# Substitutions at the interface of a minibinder and a DUF4136 domain

## The target and its site

The target was a DUF4136 domain-containing protein from Chlorobiaceae. The binder was a minibinder of 63 residues. Structures and outcomes alike were computed: every change in binding given here is a prediction, and none was measured.

Target sequence: MPGGWTTFRSLSDSDQAVFREATSQLLGVKYEPLLVRTQVVAGMNYEYYCLAKVVAPKSTWYPVLVQIFKPLQGKAVVKQIIR

Starting binder sequence: SFLSALARMIEEVSGDNSDDEEELEALKKELRKIVKRLYKKYGGEDDPEVVKKQYKDLMKMLQ

Computed backbone of the complex, before any changes:
């Protein structure tokens, strides 16, 4: 049975590393992760509250949620990006 | 603007955490640090007068 979600907090160094690991291959959008909350599963679910900006002239910043799953073994992956 | 997007995020996150005064205060403290850091990092992208006012309004909201 999965645990509950924590409240949102600032990112630790390990939260930053998980975000980079999962998002390293994404192109065309700059993400600034600002807050994170977690849920214990078989592994860990992370939800990052980010500001995002398309890498293009005259683009604007907008808030998004980036949901990432880190398995017990293996690479963290992006599950969903919610605008 | 950058600070407009940040304000929208803050409103949404604050609504989620509004039922615990201590947790809300801890979140506000972290948000003040984030606003300062991002103002320094991205504040130059927009009109300085507008950005300065938005920064002041956000910091007052997070008091």
């Amino acid at each position: 049975m999965p645990g509950g979600w924590t409240t949102f907090r600032s990112l630790s160094d390990s939260d930053q590393a998980v975000f980079r690991e999962a998002t390293s291959q994404l192109l065309g959008v700059k993400y600034e992760p600002l807050l994170v909350r977690t849920q214990v599963v078989a592994g860990m679910n992370y939800e990052y509250y980010c500001l995002a900006k398309v890498v293009a002239p005259k683009s604007t910043w907008y808030p998004v949620l980036v949901q990432i799953f880190k398995p017990l073994q293996g690479k963290a992956v992006v599950k969903q990006i919610i605008r | 603007s950058f600070l407009s997007a940040l304000a929208r995020m803050i409103e949404e996150v604050s609504g989620d955490n509004s039922d615990d005064e201590e947790e809300l205060e801890a979140l506000k403290k972290e948000l003040r640090k984030i606003v300062k850091r991002l103002y320094k990092k991205y504040g130059g992208e927009d009109d300085p007068e507008v950005v300065k006012k938005q920064y002041k309004d956000l910091m007052k909201m997070l008091q």

The site was mostly strand, with apolar residues (L34, L35, L51, P63), two aromatics (Y49, W61) and charges (K30, E32, R37, K53). Loop residues T7, F8 and S10 lay at one edge. The binder covered it with helices 1 and 2. Each mutant below was compared with the current lead, the best design so far, which at first was the starting binder.

## W61, Y49 and the charges around them

The first mutant combined three helix 1 substitutions, F2I, M9F and E12A. The predicted outcome for binding was a decline, and the starting design stayed in the lead. I2 still touched the target's W61 and added L51, while F9 kept L34 and Y49 and added L35. A12, however, lost the hydrogen bond that E12 had made to Y49. Alanine cannot replace that bond, a possible reason for the decline, though the three changes were not separated.

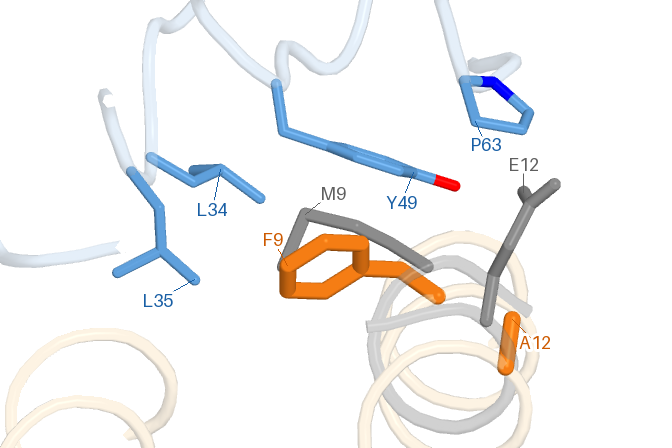
Close-up of M9F and E12A, with the old side chains in gray, the new ones in orange and the target's L34, L35, Y49 and P63 in blue. In every panel, a dashed line is a polar contact in that particular model; the discussion ignores those that don't recur across predictions.

The next substitution, E45I, was on helix 2. Against the current lead, the mutant was predicted to bind more weakly, and it was not carried forward. E45 had formed a salt bridge with the target's K53 and a hydrogen bond to W61; I45 held no steady contact. Isoleucine has neither charge nor a polar side-chain group, which probably suited this spot poorly.

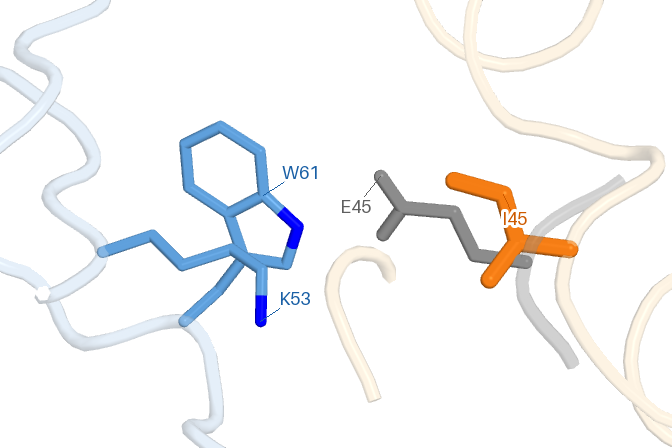
Close-up of E45I beside the target's K53 and W61.

Y42H changed a helix 2 tyrosine that lay against the target's K30, E32 and W61 and hydrogen-bonded to E32. With it applied, contact with the target was expected to weaken, so the lead did not change. H42 kept only W61, and the neighbouring E45 lost its salt bridge with the target's K53. Histidine is smaller than tyrosine and may have reached less of the surface, but the contacts do not settle the matter.

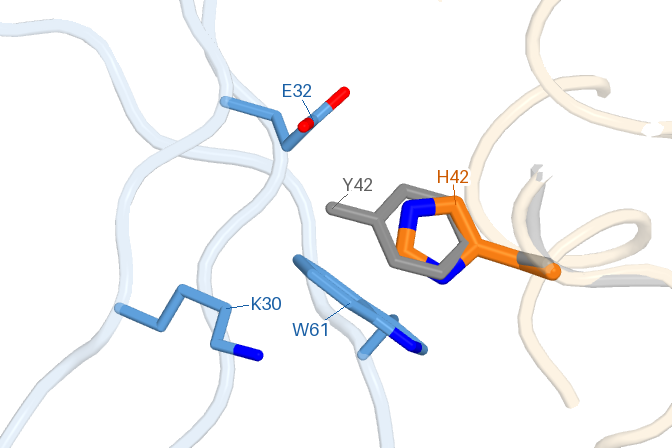
Close-up of Y42H beside the target's K30, E32 and W61.

A triple mutant carried A5V on helix 1 with E30V and I34L on helix 2. Its affinity for the target was predicted to fall sharply, and it was set aside. V5 touched more of the target than A5 had, reaching L51 and P63 as well as W61 and Y62. V30 lost the hydrogen bond to S10, and L34 of the binder kept the target's L34 but not L35. An apolar valine in place of E30 may have contributed, but no single substitution can be blamed.

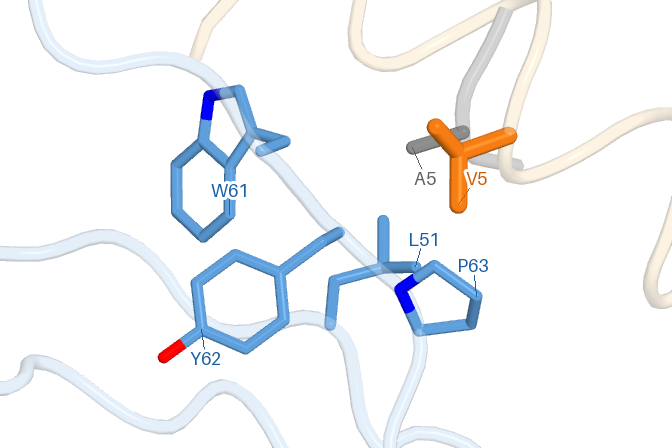
Close-up of A5V beside the target's L51, W61, Y62 and P63.

Y42V returned to the tyrosine position. The mutant's interface was predicted to be about equal to that of the current lead, which was kept. V42 had no steady contact, and three polar contacts made by the binder's R37 and E45 also disappeared. In exchange, A5 reached L51, and M9 reached L51 and P63. These new apolar contacts may have offset the losses. Since valine gave up even more of the tyrosine's contacts than histidine had, lost contact alone does not explain the Y42H result.

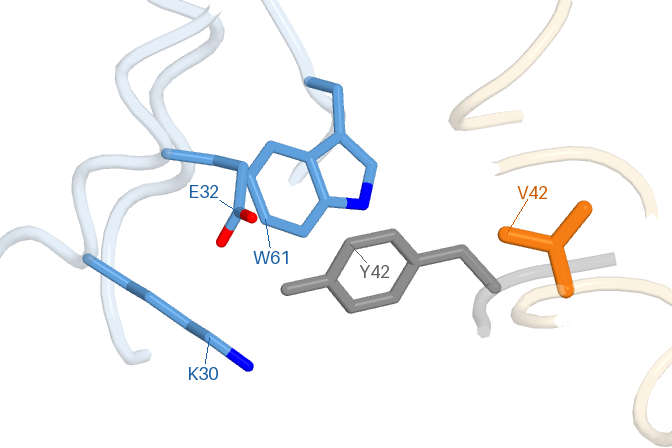
Close-up of Y42V beside the target's K30, E32 and W61.

## The L34 and L35 strand

The next mutant joined M9E on helix 1 to L27M and L38H on helix 2. A steep decline in binding was predicted, and the lead stood. The binder settled in a different placement, in which E9 and H38 had no steady contacts and M27 touched W61 instead of L35. Putting a charge at position 9, where methionine had met L34 and Y49, was probably unfavorable, but the shares of the three changes remain unknown.

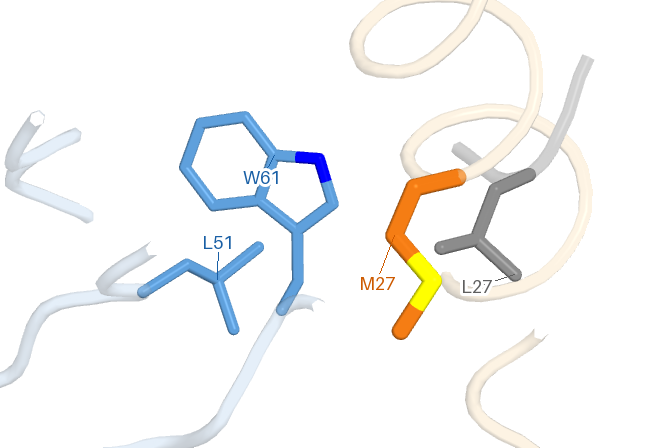
Close-up of L27M, with the old binder laid onto the new pose, beside the target's L51 and W61.

L38M altered one of those helix 2 positions alone. Compared with the current lead, this mutant was predicted to bind more tightly, and it became the new lead. L38 had touched only the target's L34; M38 touched both L34 and E32. F2 also gained E32, A5 gained L51 and E23 gained T7, while the salt bridges from the binder's R37 to E32 and from E45 to K53 were lost. Methionine's longer, flexible side chain probably helped it to span both neighbours.

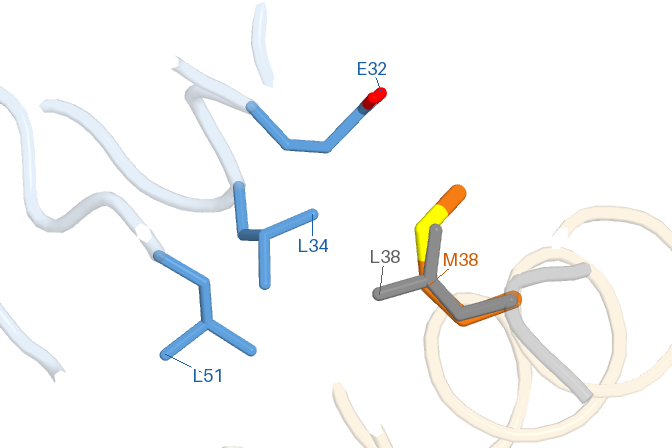
Close-up of L38M beside the target's E32, L34 and L51.

## The binder's periphery and the helix 1 face

Three substitutions, S1N, S18K and D57E, were then made together, outside the main contact surface. Contact with the target was expected to persist essentially unchanged, and the L38M design remained the lead. Residue 1 only grazed W61 before and after, and positions 18 and 57 had no steady contacts in either design. Their distance from the interface probably explains the small effect.

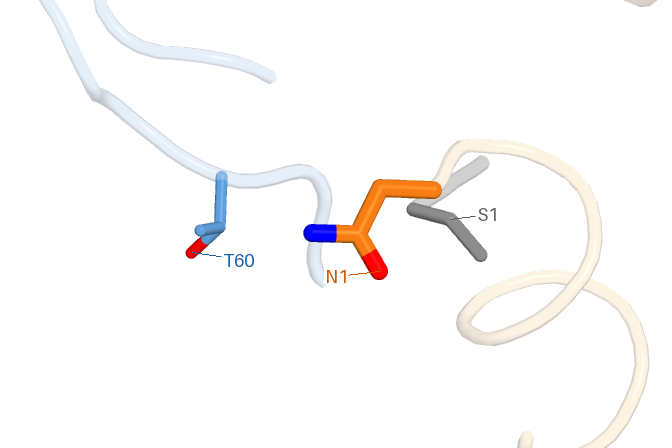
Close-up of S1N beside the target's T60.

A5S placed a small polar residue on helix 1 where alanine lay against L51 and W61. Its affinity for the target was predicted to fall, and alanine was retained. S5 kept both contacts and added a hydrogen bond from its side chain to the backbone of W61. E45 also regained its salt bridge with the target's K53, but F2 lost E32 and L51, and E23 lost T7. A polar group in this largely apolar patch may have cost more than the new bond returned.

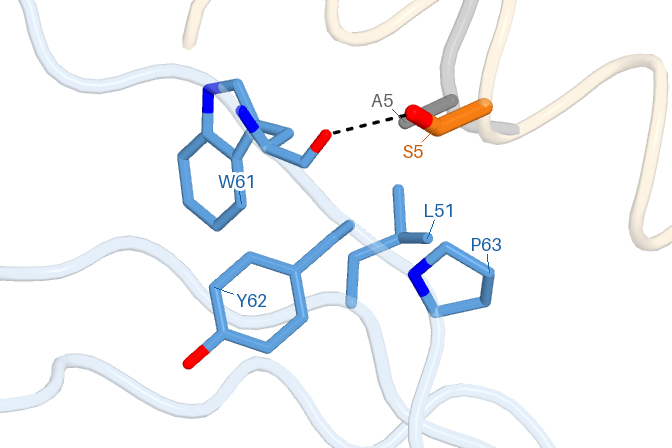
Close-up of A5S beside the target's L51, W61, Y62 and P63.

M9L exchanged one apolar side chain for another on helix 1. The predicted interface was about as good as the lead's, and the substitution was not adopted. L9 kept Y49 and traded L34 and L35 for C50, L51 and P63. Nearby, E12 touched P63 and D16 formed a hydrogen bond to Y49. Both residues are apolar and similar in size, which probably explains the near-even exchange.

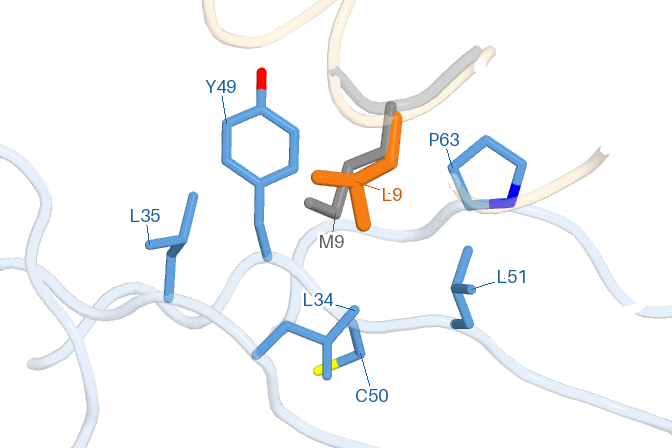
Close-up of M9L beside the target's L34, L35, Y49, C50, L51 and P63.

## From W61 to the S10 loop

The following mutant combined F2W on helix 1 with L27F and E30A on helix 2. A large decline in binding was predicted, leaving the lead in place. W2 kept W61 but lost E32 and L51. F27 held L35 and added F8, whereas A30 lost the hydrogen bond to S10. The larger tryptophan may have fitted less well beside W61, though the substitutions were not tested apart.

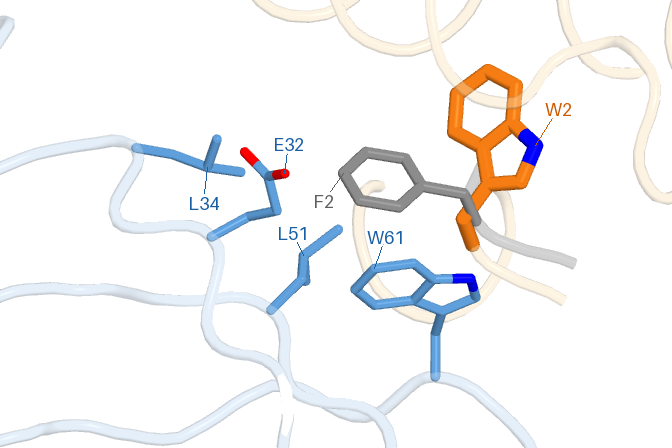
Close-up of F2W beside the target's E32, L34, L51 and W61.

L6Y and V13E on helix 1 were joined with K41R on helix 2. Against the current lead, the mutant was predicted to bind far more weakly, and it was rejected. In the lead, L6 met L51, V13 met F8, L35 and Y49, and K41 paired with E32. No reliable placement was obtained for the mutant, so its contacts cannot be described. The charge of E13 among largely apolar neighbours is a likely problem, but its effect was not isolated.

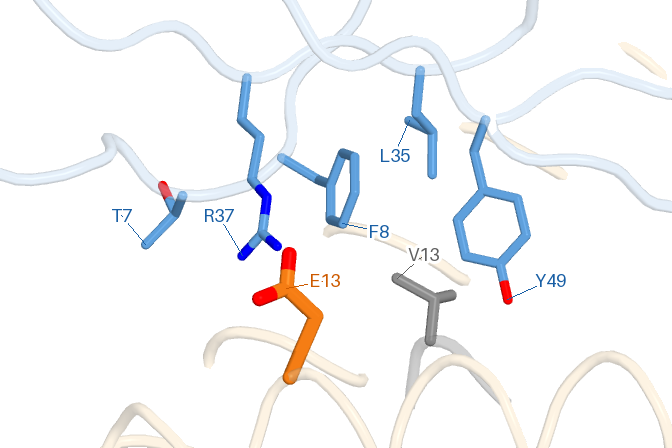
Close-up of V13E, with the variant laid onto the earlier design's pose, beside the target's T7, F8, L35, R37 and Y49.

E30K reversed the charge at the helix 2 position facing the S10 loop. Contact with the target was expected to weaken, and E30 was kept. The hydrogen bond to S10 was lost, and K30 of the binder lay against the target's R9. M9 gained L51 and P63 but lost L35, as did L27. Bringing one positive charge close to another was probably unfavorable.

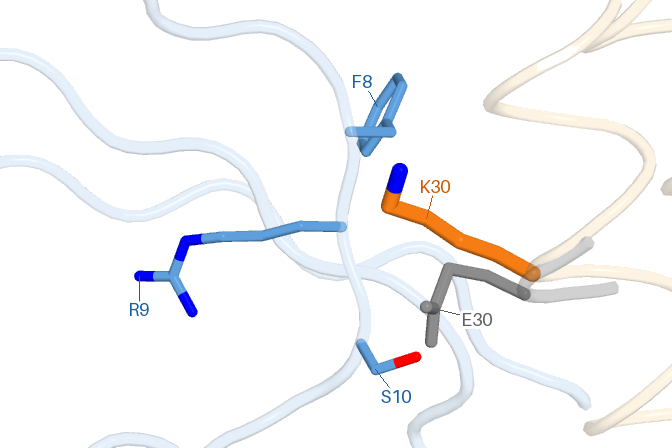
Close-up of E30K beside the target's F8, R9 and S10.

A5T, M9Y and E12K together changed three positions along helix 1. The mutant's affinity for the target was predicted to fall steeply, so none was carried forward. T5 kept L51 and W61, Y9 kept only Y49, and K12 lost the hydrogen bond to Y49. Around them, V13 lost F8 and L35, and L27 lost L35, although L6 gained L34 and E30 gained R9. Tyrosine's bulk and polarity may have disturbed the apolar packing, but the result belongs to the trio.

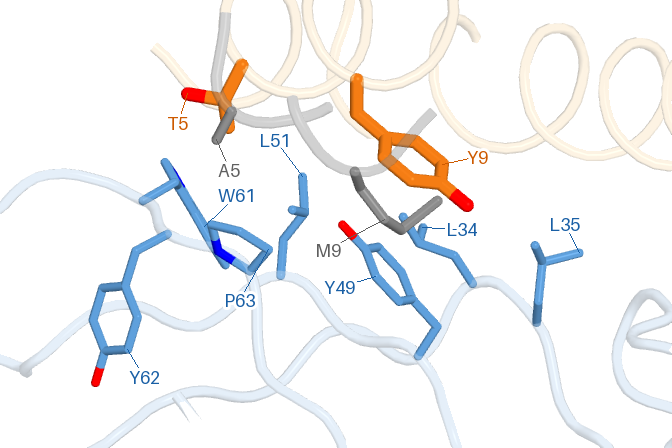
Close-up of M9Y and A5T beside the target's L34, L35, Y49, L51, W61, Y62 and P63.

## E32, Y49 and R37

M38E replaced the lead's helix 2 methionine with an acid. The predicted interface was worse than that of the current lead, and M38 remained. E38 still touched L34 but now sat close to the target's E32. Repulsion between the two negative charges is the likely reason.

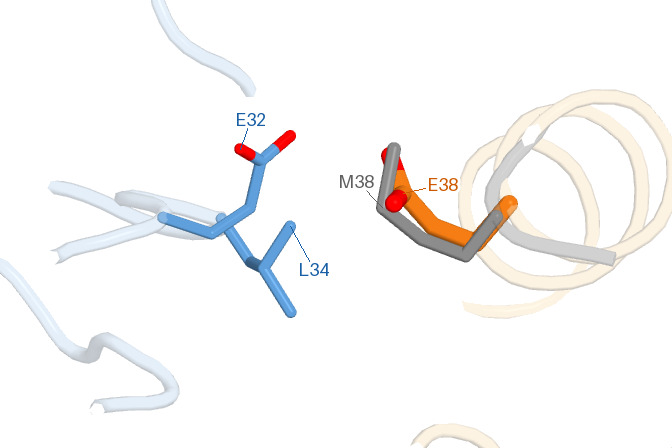
Close-up of M38E beside the target's E32 and L34.

M9L was then combined with D16E and N17V, all on helix 1. An improvement in binding was predicted, and the triple mutant became the new lead. L9 again exchanged L34 and L35 for C50, L51 and P63 while keeping Y49. E16, where D16 had made no steady contact, formed a salt bridge with the target's R37 and both packed against and hydrogen-bonded to Y49. V17, like N17, had no steady contact. The longer acid's reach to R37 probably helped; M9L alone had made little difference, but D16E and N17V were not separated.

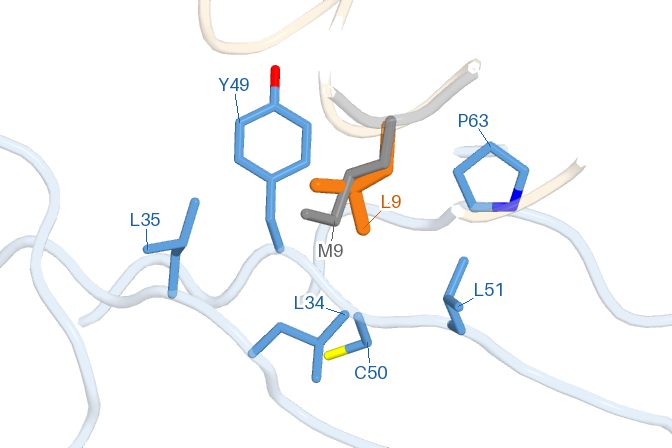
Close-up of M9L beside the target's L34, L35, Y49, C50, L51 and P63.

F2Y, A5V and E16A were introduced together on helix 1. The outcome predicted for binding was a severe decline, and the lead was unchanged. Y2 kept W61 but lost L51, and V5 added Y62 and P63 to its contacts. A16 lost everything E16 had held at R37 and Y49. Contacts from L6 to L51, R8 to P63 and L9 to C50 also vanished. Alanine's inability to pair with R37 may have contributed, alongside the other two changes.

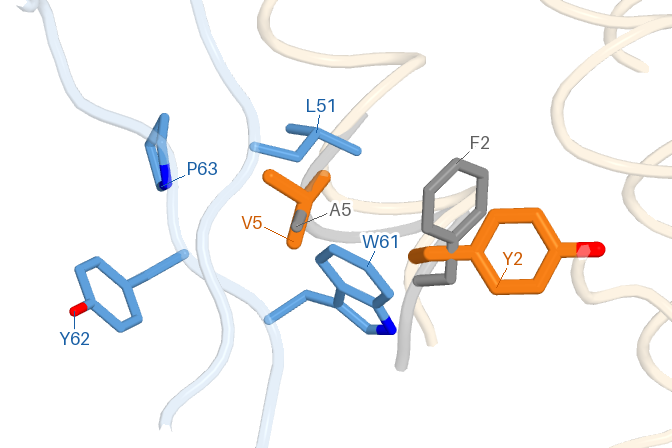
Close-up of A5V and F2Y beside the target's L51, W61, Y62 and P63.

## Helix 3 and the central strands

K53R exchanged one positively charged residue for another on the binder's helix 3. Compared with the current lead, the mutant was predicted to bind about equally well, and the substitution was not adopted. Neither K53 nor R53 of the binder had a steady contact with the target. Distance and conserved charge both fit this result.

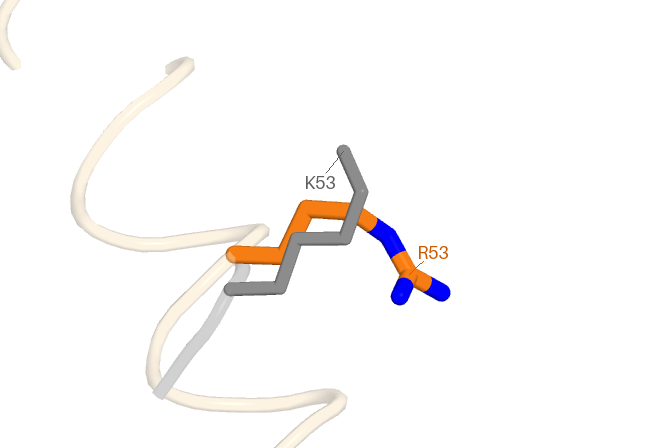
Close-up of K53R on the binder, with no target residue close enough to be drawn.

L9R on helix 1 was combined with E30N and R37K on helix 2. Contact with the target was expected to weaken greatly, and the lead was retained. The binder took a different placement. R9 of the binder formed a salt bridge with E32, a hydrogen bond to the backbone of P33 and a contact with L34, but L9's four apolar-patch contacts were gone. N30 hydrogen-bonded to the backbone of W61 rather than to S10, and K37 grazed Y49 instead of E32. A charged residue at position 9 probably suited the original apolar patch poorly, though the effects cannot be divided.

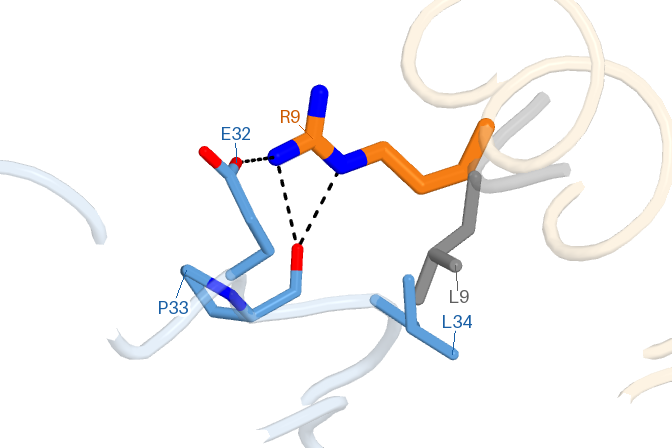
Close-up of L9R, with the old binder laid onto the new pose, beside the target's E32, P33 and L34.

## What this target wants from a binder

The best design overall was the mutant carrying M9L, D16E and N17V on top of L38M. It was predicted to bind far better than the starting design.

Final binder sequence: SFLSALARLIEEVSGEVSDDEEELEALKKELRKIVKRMYKKYGGEDDPEVVKKQYKDLMKMLQ

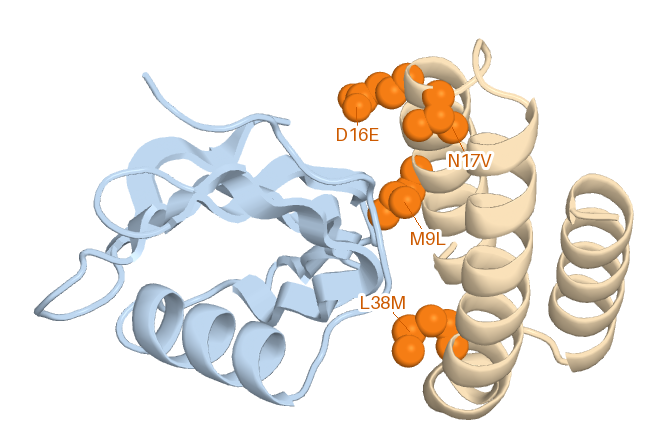
The whole final complex, with the target in pale blue, the binder in pale orange and the side chains that differ from the start as orange spheres.

The predictions favor an apolar face on helix 1 against L51, W61, Y49 and P63. At position 5, alanine is the best supported choice: serine alone was worse, and valine and threonine appeared only in poorer combinations. Position 9 accepts methionine or leucine, while acidic, basic and larger aromatic residues there all occurred in declining mutants. F2, L6 and V13 are best kept, although their replacements were never tested alone.

Polar side chains are favored where they have a partner. E30 suits the S10 loop, and lysine there was worse by itself. Glutamate at position 16 can meet R37 and Y49, but its benefit was not isolated from N17V. On helix 2, position 38 favors a long, flexible, apolar methionine over leucine, and a negative charge beside E32 should be avoided.

Other lessons are less certain. E45 is preferable to isoleucine, yet its salt bridge with the target's K53 was absent from improved designs. At position 42, valine matched tyrosine while histidine did not, for reasons the contacts leave open. Changes away from the interface, such as K53R, offered little, and extra contacts alone did not reliably predict a better design.